The target is an acyltransferase from Betaproteobacteria.

Target sequence: MALWGYTLDAVRARVRARVAAWLGLRVGAGARIHPGARVRSGAGSALGEGAILYRDVQLLATGAGGFTIGARSHIAPGGYLLVAGQRLTIGDDVAIGPGLMLFCESNAVVAQGLFREAYERADVRIGSNAFIGARVTVLPGSVIEDGVVVAAHALVRGRLASGWVYGGVPAKPLHRIDGAPAPSASP

Starting binder: SKMEKEFQAFLKVFPNGVPPELVEDVMDLAEIAYEEDGDNPEFAAAYKRLMKLLKEQHANGGKPVSKEELKEAMEKFFKTKRKIVKAQQ

A model of the two together, with the target as the first chain:
Amino acid sequence: MALWGYTLDAVRARVRARVAAWLGLRVGAGARIHPGARVRSGAGSALGEGAILYRDVQLLATGAGGFTIGARSHIAPGGYLLVAGQRLTIGDDVAIGPGLMLFCESNAVVAQGLFREAYERADVRIGSNAFIGARVTVLPGSVIEDGVVVAAHALVRGRLASGWVYGGVPAKPLHRIDGAPAPSASP
Amino acid sequence: SKMEKEFQAFLKVFPNGVPPELVEDVMDLAEIAYEEDGDNPEFAAAYKRLMKLLKEQHANGGKPVSKEELKEAMEKFFKTKRKIVKAQQ
Repeated sequence: MALWGYTLDAVRARVRARVAAWLGLRVGAGARIHPGARVRSGAGSALGEGAILYRDVQLLATGAGGFTIGARSHIAPGGYLLVAGQRLTIGDDVAIGPGLMLFCESNAVVAQGLFREAYERADVRIGSNAFIGARVTVLPGSVIEDGVVVAAHALVRGRLASGWVYGGVPAKPLHRIDGAPAPSASP
Repeated sequence: SKMEKEFQAFLKVFPNGVPPELVEDVMDLAEIAYEEDGDNPEFAAAYKRLMKLLKEQHANGGKPVSKEELKEAMEKFFKTKRKIVKAQQ
């Protein structure tokens, strides 16, 4: 029972990607969109060769917004990626853990007026060969460079430089990927 | 065009209707497309026709009531969506 359900999910994921392609999404060879995943695409959106959107991932671009997800990258189950009218770029070979919360659009903190009518809107960029841990939150305008590791539960805002492991709220450099700690990162 | 060839390849995968195991997946993606462009009257009508036939297939143990009607509805649905996508480029 479980084996057949797993096998059926793999077939469904490839068929779903093909149907999405025939509905207008640019989809590279071998890409997969697992059951429960919802993809709203805009102009210039693309899912790269062998890219995988796992179960219940929501990837939501509208209007002039759009996304590109590079080859062999995956987004583990339960991610919510609100692209809205902006641009989301994810490079090649990116491993994204479950429960990602990514926002190119969010309500803004304002001193005057209503929060529900105020917005921060900015593109998000994730470079190639990045590793994003489980339940990370990425805010509008964030740039995660190539070769960055983001620890689970981190809140990403701003630019995260190559070669580092980042963690915390807000995310700060914890140590080099080779294990060396950040010499001056301590408060 | 490459898009027309890809669409014809799609029709070859489903020459006699959607396999019962995949009806829900096709309906899911069709619904998302309708959420995107359902204010277009031609596409909305094509969507509603397709969804009616897919629901009948589901109720009929996974077998289409009319393979020919289902094929025509799928062709119309994808063609009208593709027109919208092309116009937005």

All structures and effects on binding described here are computational predictions, and none has been measured.

## Mutant 1: Q88→R

Q88, near the end of binder helix 4, has no persistent contact with the target. The predicted effect of arginine is neutral, and the starting design remains the incumbent. R88 also finds no partner, although binder R82 now rests against target W22.

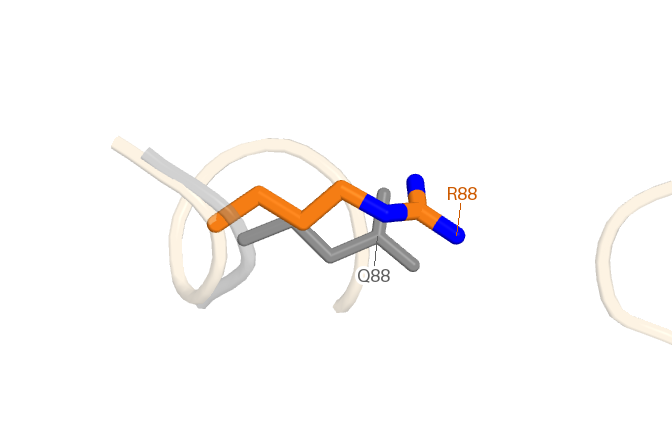
Q88→R, with the old side chain in gray and the new one in orange; target residues, blue in other close-ups, are too distant to appear. Throughout, dashed lines are the polar contacts of just the one model drawn; the text goes by what most predictions agree on, which may be fewer bonds.

## Mutant 2: D25→Y

D25 in binder helix 2 lies against target R12 and R16 and forms salt bridges with both. Tyrosine is predicted to destabilize the complex severely. Y25 contacts target R16 and V19 and hydrogen-bonds to the R16 backbone, but the original salt bridges disappear, as does the one from binder D28 to R16. A bulky, neutral ring probably cannot replace a negative charge beside these arginines.

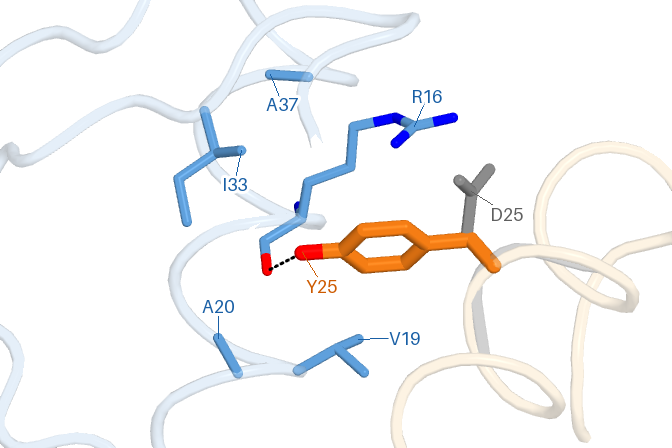
D25→Y, with the old binder superposed on the new pose, near target R16, V19 and A20.

## Mutant 3: V65→E

V65 occupies a binder loop and does not engage the target. The mutant scores about level with the incumbent and is not retained. E65 likewise stays out of contact, while binder E36 loses its salt bridge to target R40 at no evident cost.

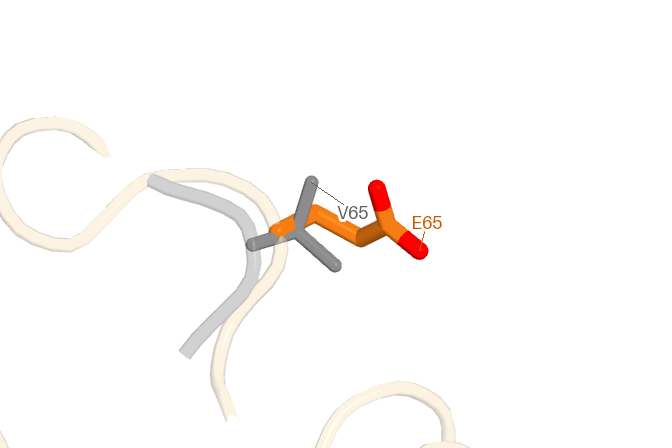
V65→E, with no target residue nearby.

## Mutant 4: E21→W

E21 in binder helix 2 touches target L8. With tryptophan, the modelled interaction is essentially unchanged, so glutamate stays. The larger side chain reaches target L8, V11 and R12, and binder M3 and F7 meet target W22. Losses elsewhere, including the contact between binder L29 and target A20, may offset these gains.

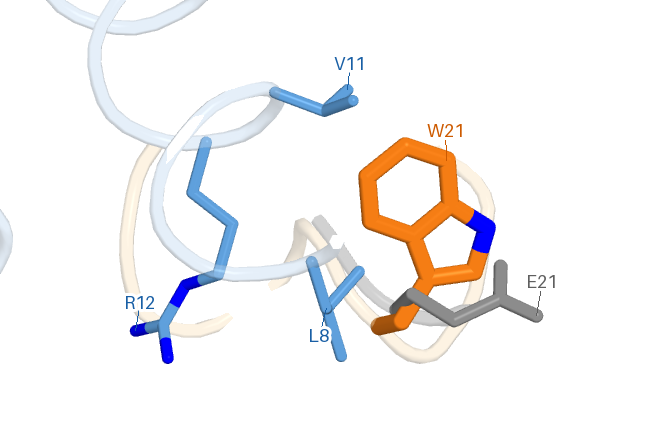
E21→W beside target L8, V11 and R12.

## Mutant 5: L29→F

L29 in binder helix 2 sits against R16, V19 and A20 of the target helix. The modelled interface deteriorates sharply with phenylalanine. F29 keeps these neighbors and adds target I33, so lost contacts are not the explanation. The rigid ring may fit this site less well than leucine.

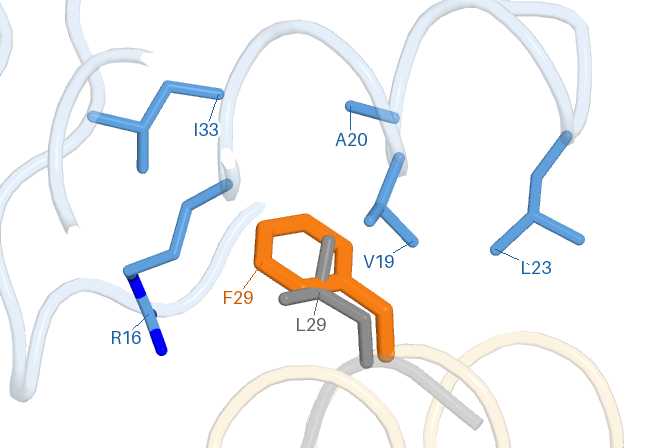
L29→F among target R16, V19, A20, L23 and I33.

## Mutant 6: E35→D

E35 in binder helix 2 forms a salt bridge with R38 on a target strand. The aspartate mutant scores below the incumbent. The bridge survives, which suggests that charge alone is insufficient: a side chain one methylene shorter may reach the arginine with poorer geometry.

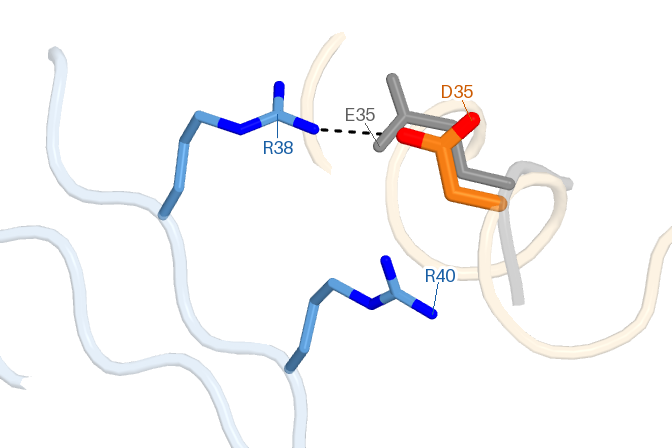
E35→D near target R38 and R40.

## Mutant 7: E35→G

The same binder glutamate, paired with target R38, now becomes glycine. The predicted effect is negative. The G35 backbone hydrogen-bonds to target R40 and binder D28 pairs with R38, but the salt bridges from binder positions 35 and 36 are gone. As with aspartate, the likely deficit is glutamate's reach, and glycine may also loosen the helix.

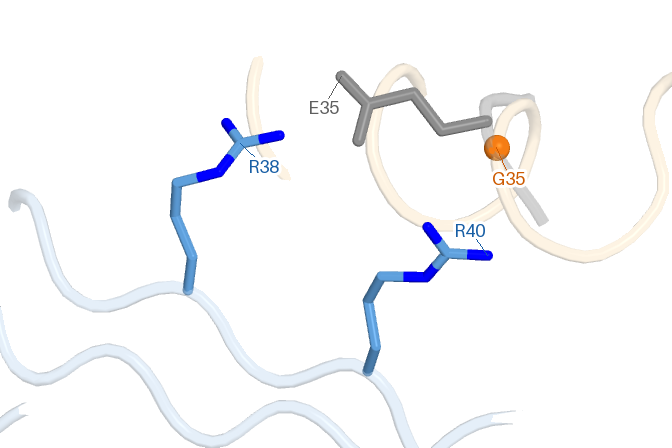
E35→G near target R38 and R40.

## Mutant 8: F14→I

F14 in binder helix 1 only grazes target V15 and W22. Isoleucine is predicted to stabilize the complex greatly, and this mutant becomes the incumbent. I14 itself makes no lasting target contact. However, binder M3 and F7 now lie against target W22, and binder E6 exchanges a backbone hydrogen bond with W22 for a salt bridge to target R18. The smaller side chain may let helix 1 settle better, although similar contacts arise with E21→W without benefit and cannot be the whole explanation.

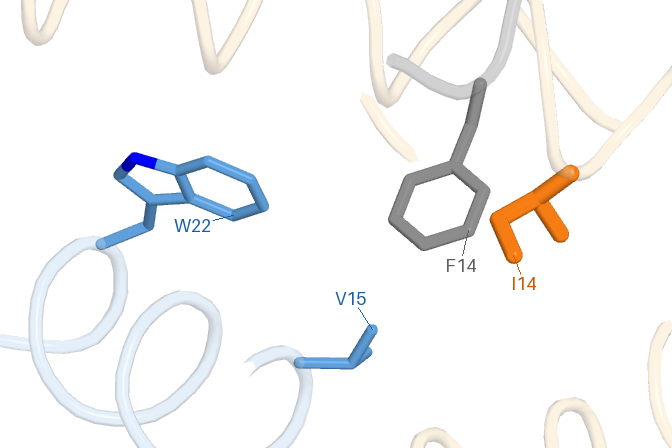
F14→I with target V15 and W22.

## Mutant 9: Q88→R

Binder Q88, still free of target contacts, is replaced again, now in the F14→I background. The modelled interaction gets neither stronger nor weaker, and the incumbent stands. R88 again appears to lie outside the interface.

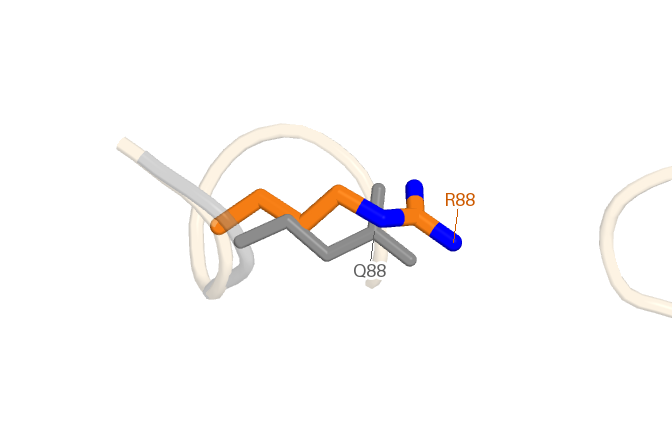
Q88→R, with no target residue in range.

## Mutant 10: V13→E

V13 in binder helix 1 has no regular partner on the target. Glutamate is predicted to destabilize the complex. E13 gains no partner either, while binder E6 loses its salt bridge to target R18 and binder F10 loses contact with target V19. The new charge may act indirectly by disturbing the placement of helix 1.

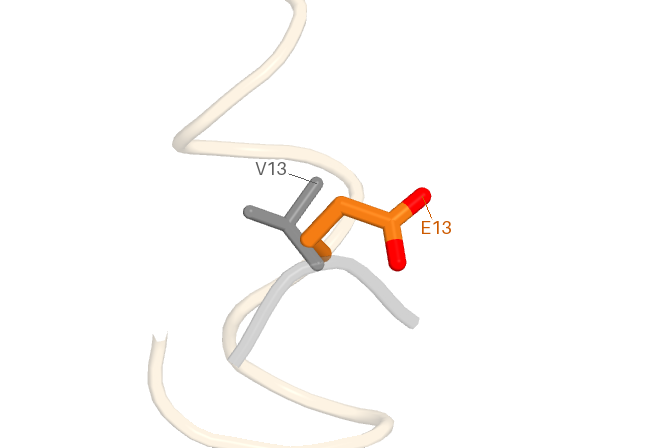
V13→E, with no target residue close enough to show.

## Mutant 11: L29→M

Methionine replaces the binder leucine that meets target R16, V19 and A20. The modelled interaction gets much weaker. M29 touches the same residues, but binder F10 parts from target V19 and W22, and binder E21 from target R12. Together with L29→F, this suggests that the site depends on leucine's compact, branched shape as well as its hydrophobicity.

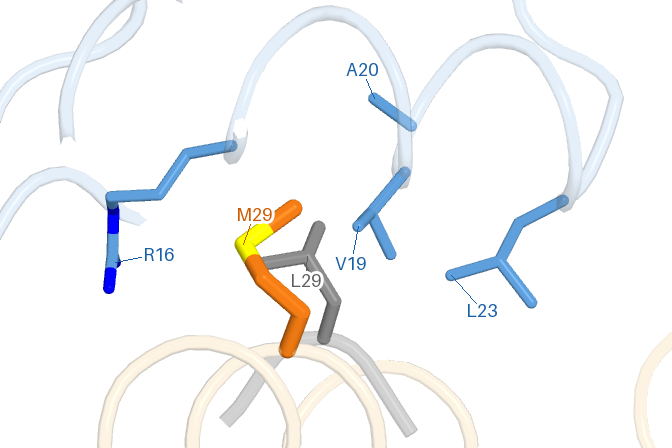
L29→M among target R16, V19, A20 and L23.

## Mutant 12: P15→A

P15 in binder helix 1 makes no sustained contact with the target. The modelled interface improves with alanine, and the substitution joins F14→I in the incumbent. A15 also stays clear of the target, but binder F10 shifts from target V19 to V15. Proline restricts the backbone and lacks an amide hydrogen, so replacing it may let the helix adopt a more suitable shape.

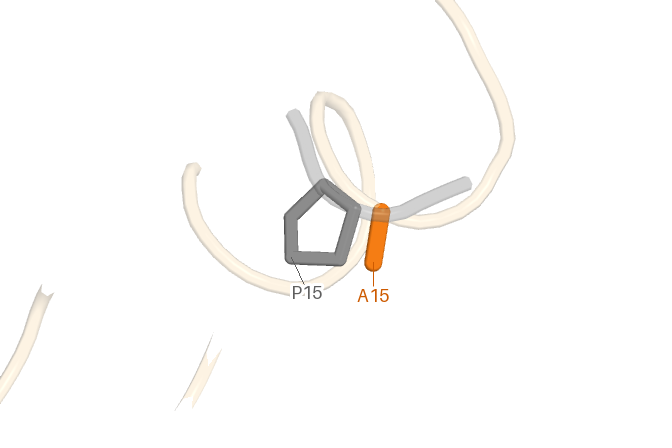
P15→A, with no target residue in view.

## Mutant 13: K5→E

This substitution reverses the charge of K5, a residue of binder helix 1 without a target partner. The predicted effect is negligible, and lysine is kept. No contacts change, consistent with a position that faces solvent.

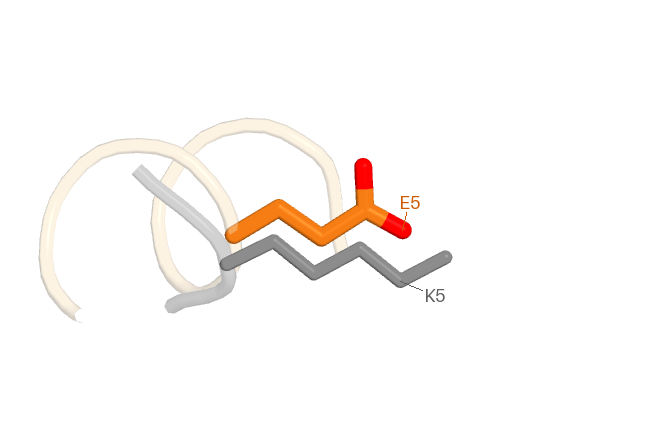
K5→E, with no neighboring target residue.

## Mutant 14: L22→G

L22 in binder helix 2 leans on target R12 and V15. The glycine mutant scores on a par with the incumbent and is not carried forward. Those contacts vanish, along with the one between binder E21 and target L8. This end of helix 2 therefore seems to contribute little, in agreement with E21→W.

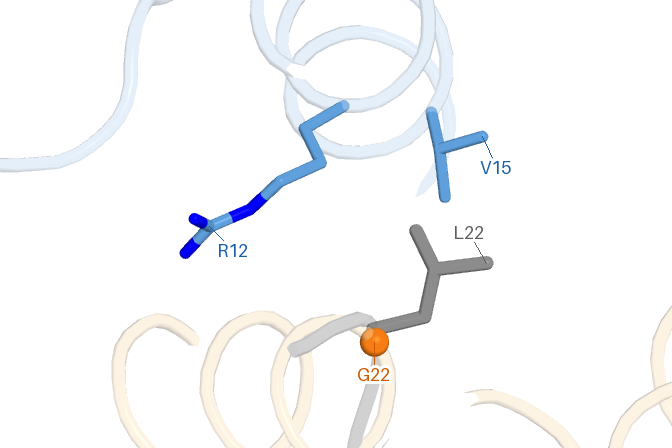
L22→G beside target R12 and V15.

## Mutant 15: R82→Q

R82 in binder helix 4 brushes target A21 and W22. Glutamine leaves the predicted stability of the complex about the same, and the incumbent is unchanged. Q82 hydrogen-bonds to the backbone of target W22, a gain that may merely replace a bond to water.

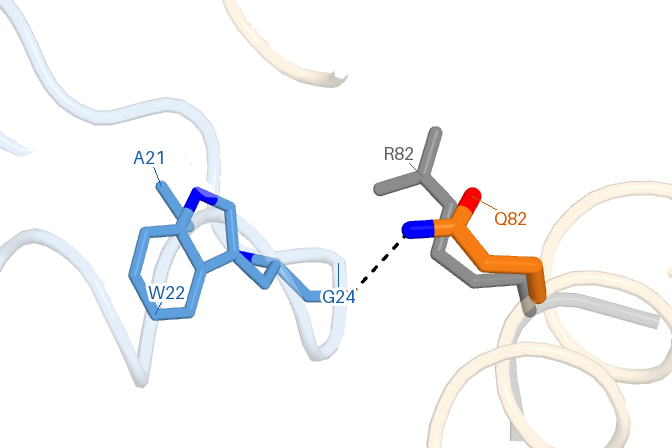
R82→Q near target A21, W22 and G24.

## Mutant 16: K81→M

K81 in binder helix 4 lies against target L23. With methionine, the design scores below the incumbent. M81 preserves that contact, but binder I32 separates from target R40, and binder E36 loses its hydrogen bond to the target S41 backbone. Lysine may thus help indirectly to position helix 2.

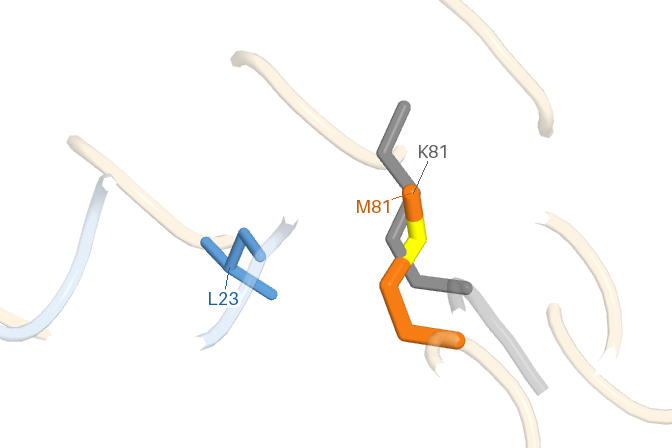
K81→M beside target L23.

## Final design and target preferences

The best design carries F14→I/P15→A and scores far above the starting binder, with a confidently predicted interface.

Final binder: SKMEKEFQAFLKVIANGVPPELVEDVMDLAEIAYEEDGDNPEFAAAYKRLMKLLKEQHANGGKPVSKEELKEAMEKFFKTKRKIVKAQQ

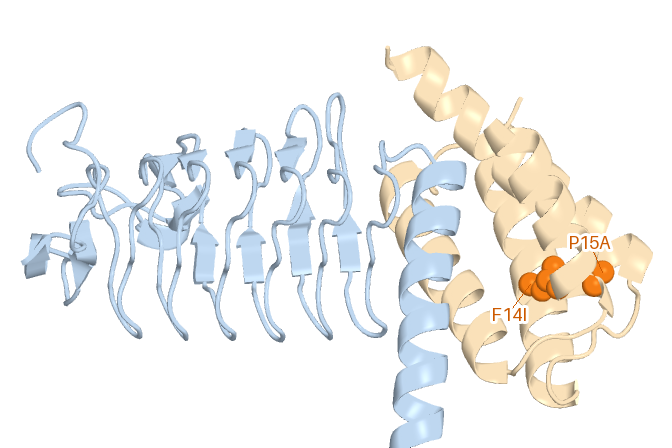
The final complex, with the target in pale blue, the binder in pale orange and the F14→I/P15→A side chains as orange spheres.

The predictions favor a hydrophobic center flanked by acidic residues. Binder position 29 is best served by leucine, set against target R16, V19 and A20. Binder M3, F7, F10 and F78 gather around target W22, while binder A33, F77, F78 and K81 cover target L23. Of the residues around W22 and L23, only K81 is varied here, and lysine is preferred to methionine.

The target's arginines are matched by binder carboxylates: D25 with R12 and R16, D28 with R16, E35 with R38 and E36 with R40. The evidence is clearest for aspartate at 25 and the full length of glutamate at 35. In binder helix 1, the predictions favor isoleucine at 14 and alanine at 15, apparently for indirect reasons.

They disfavor tyrosine at binder position 25, phenylalanine or methionine at 29, a shortened side chain at 35 and glutamate at 13. Extra contacts from positions 21 and 82 bring no predicted gain.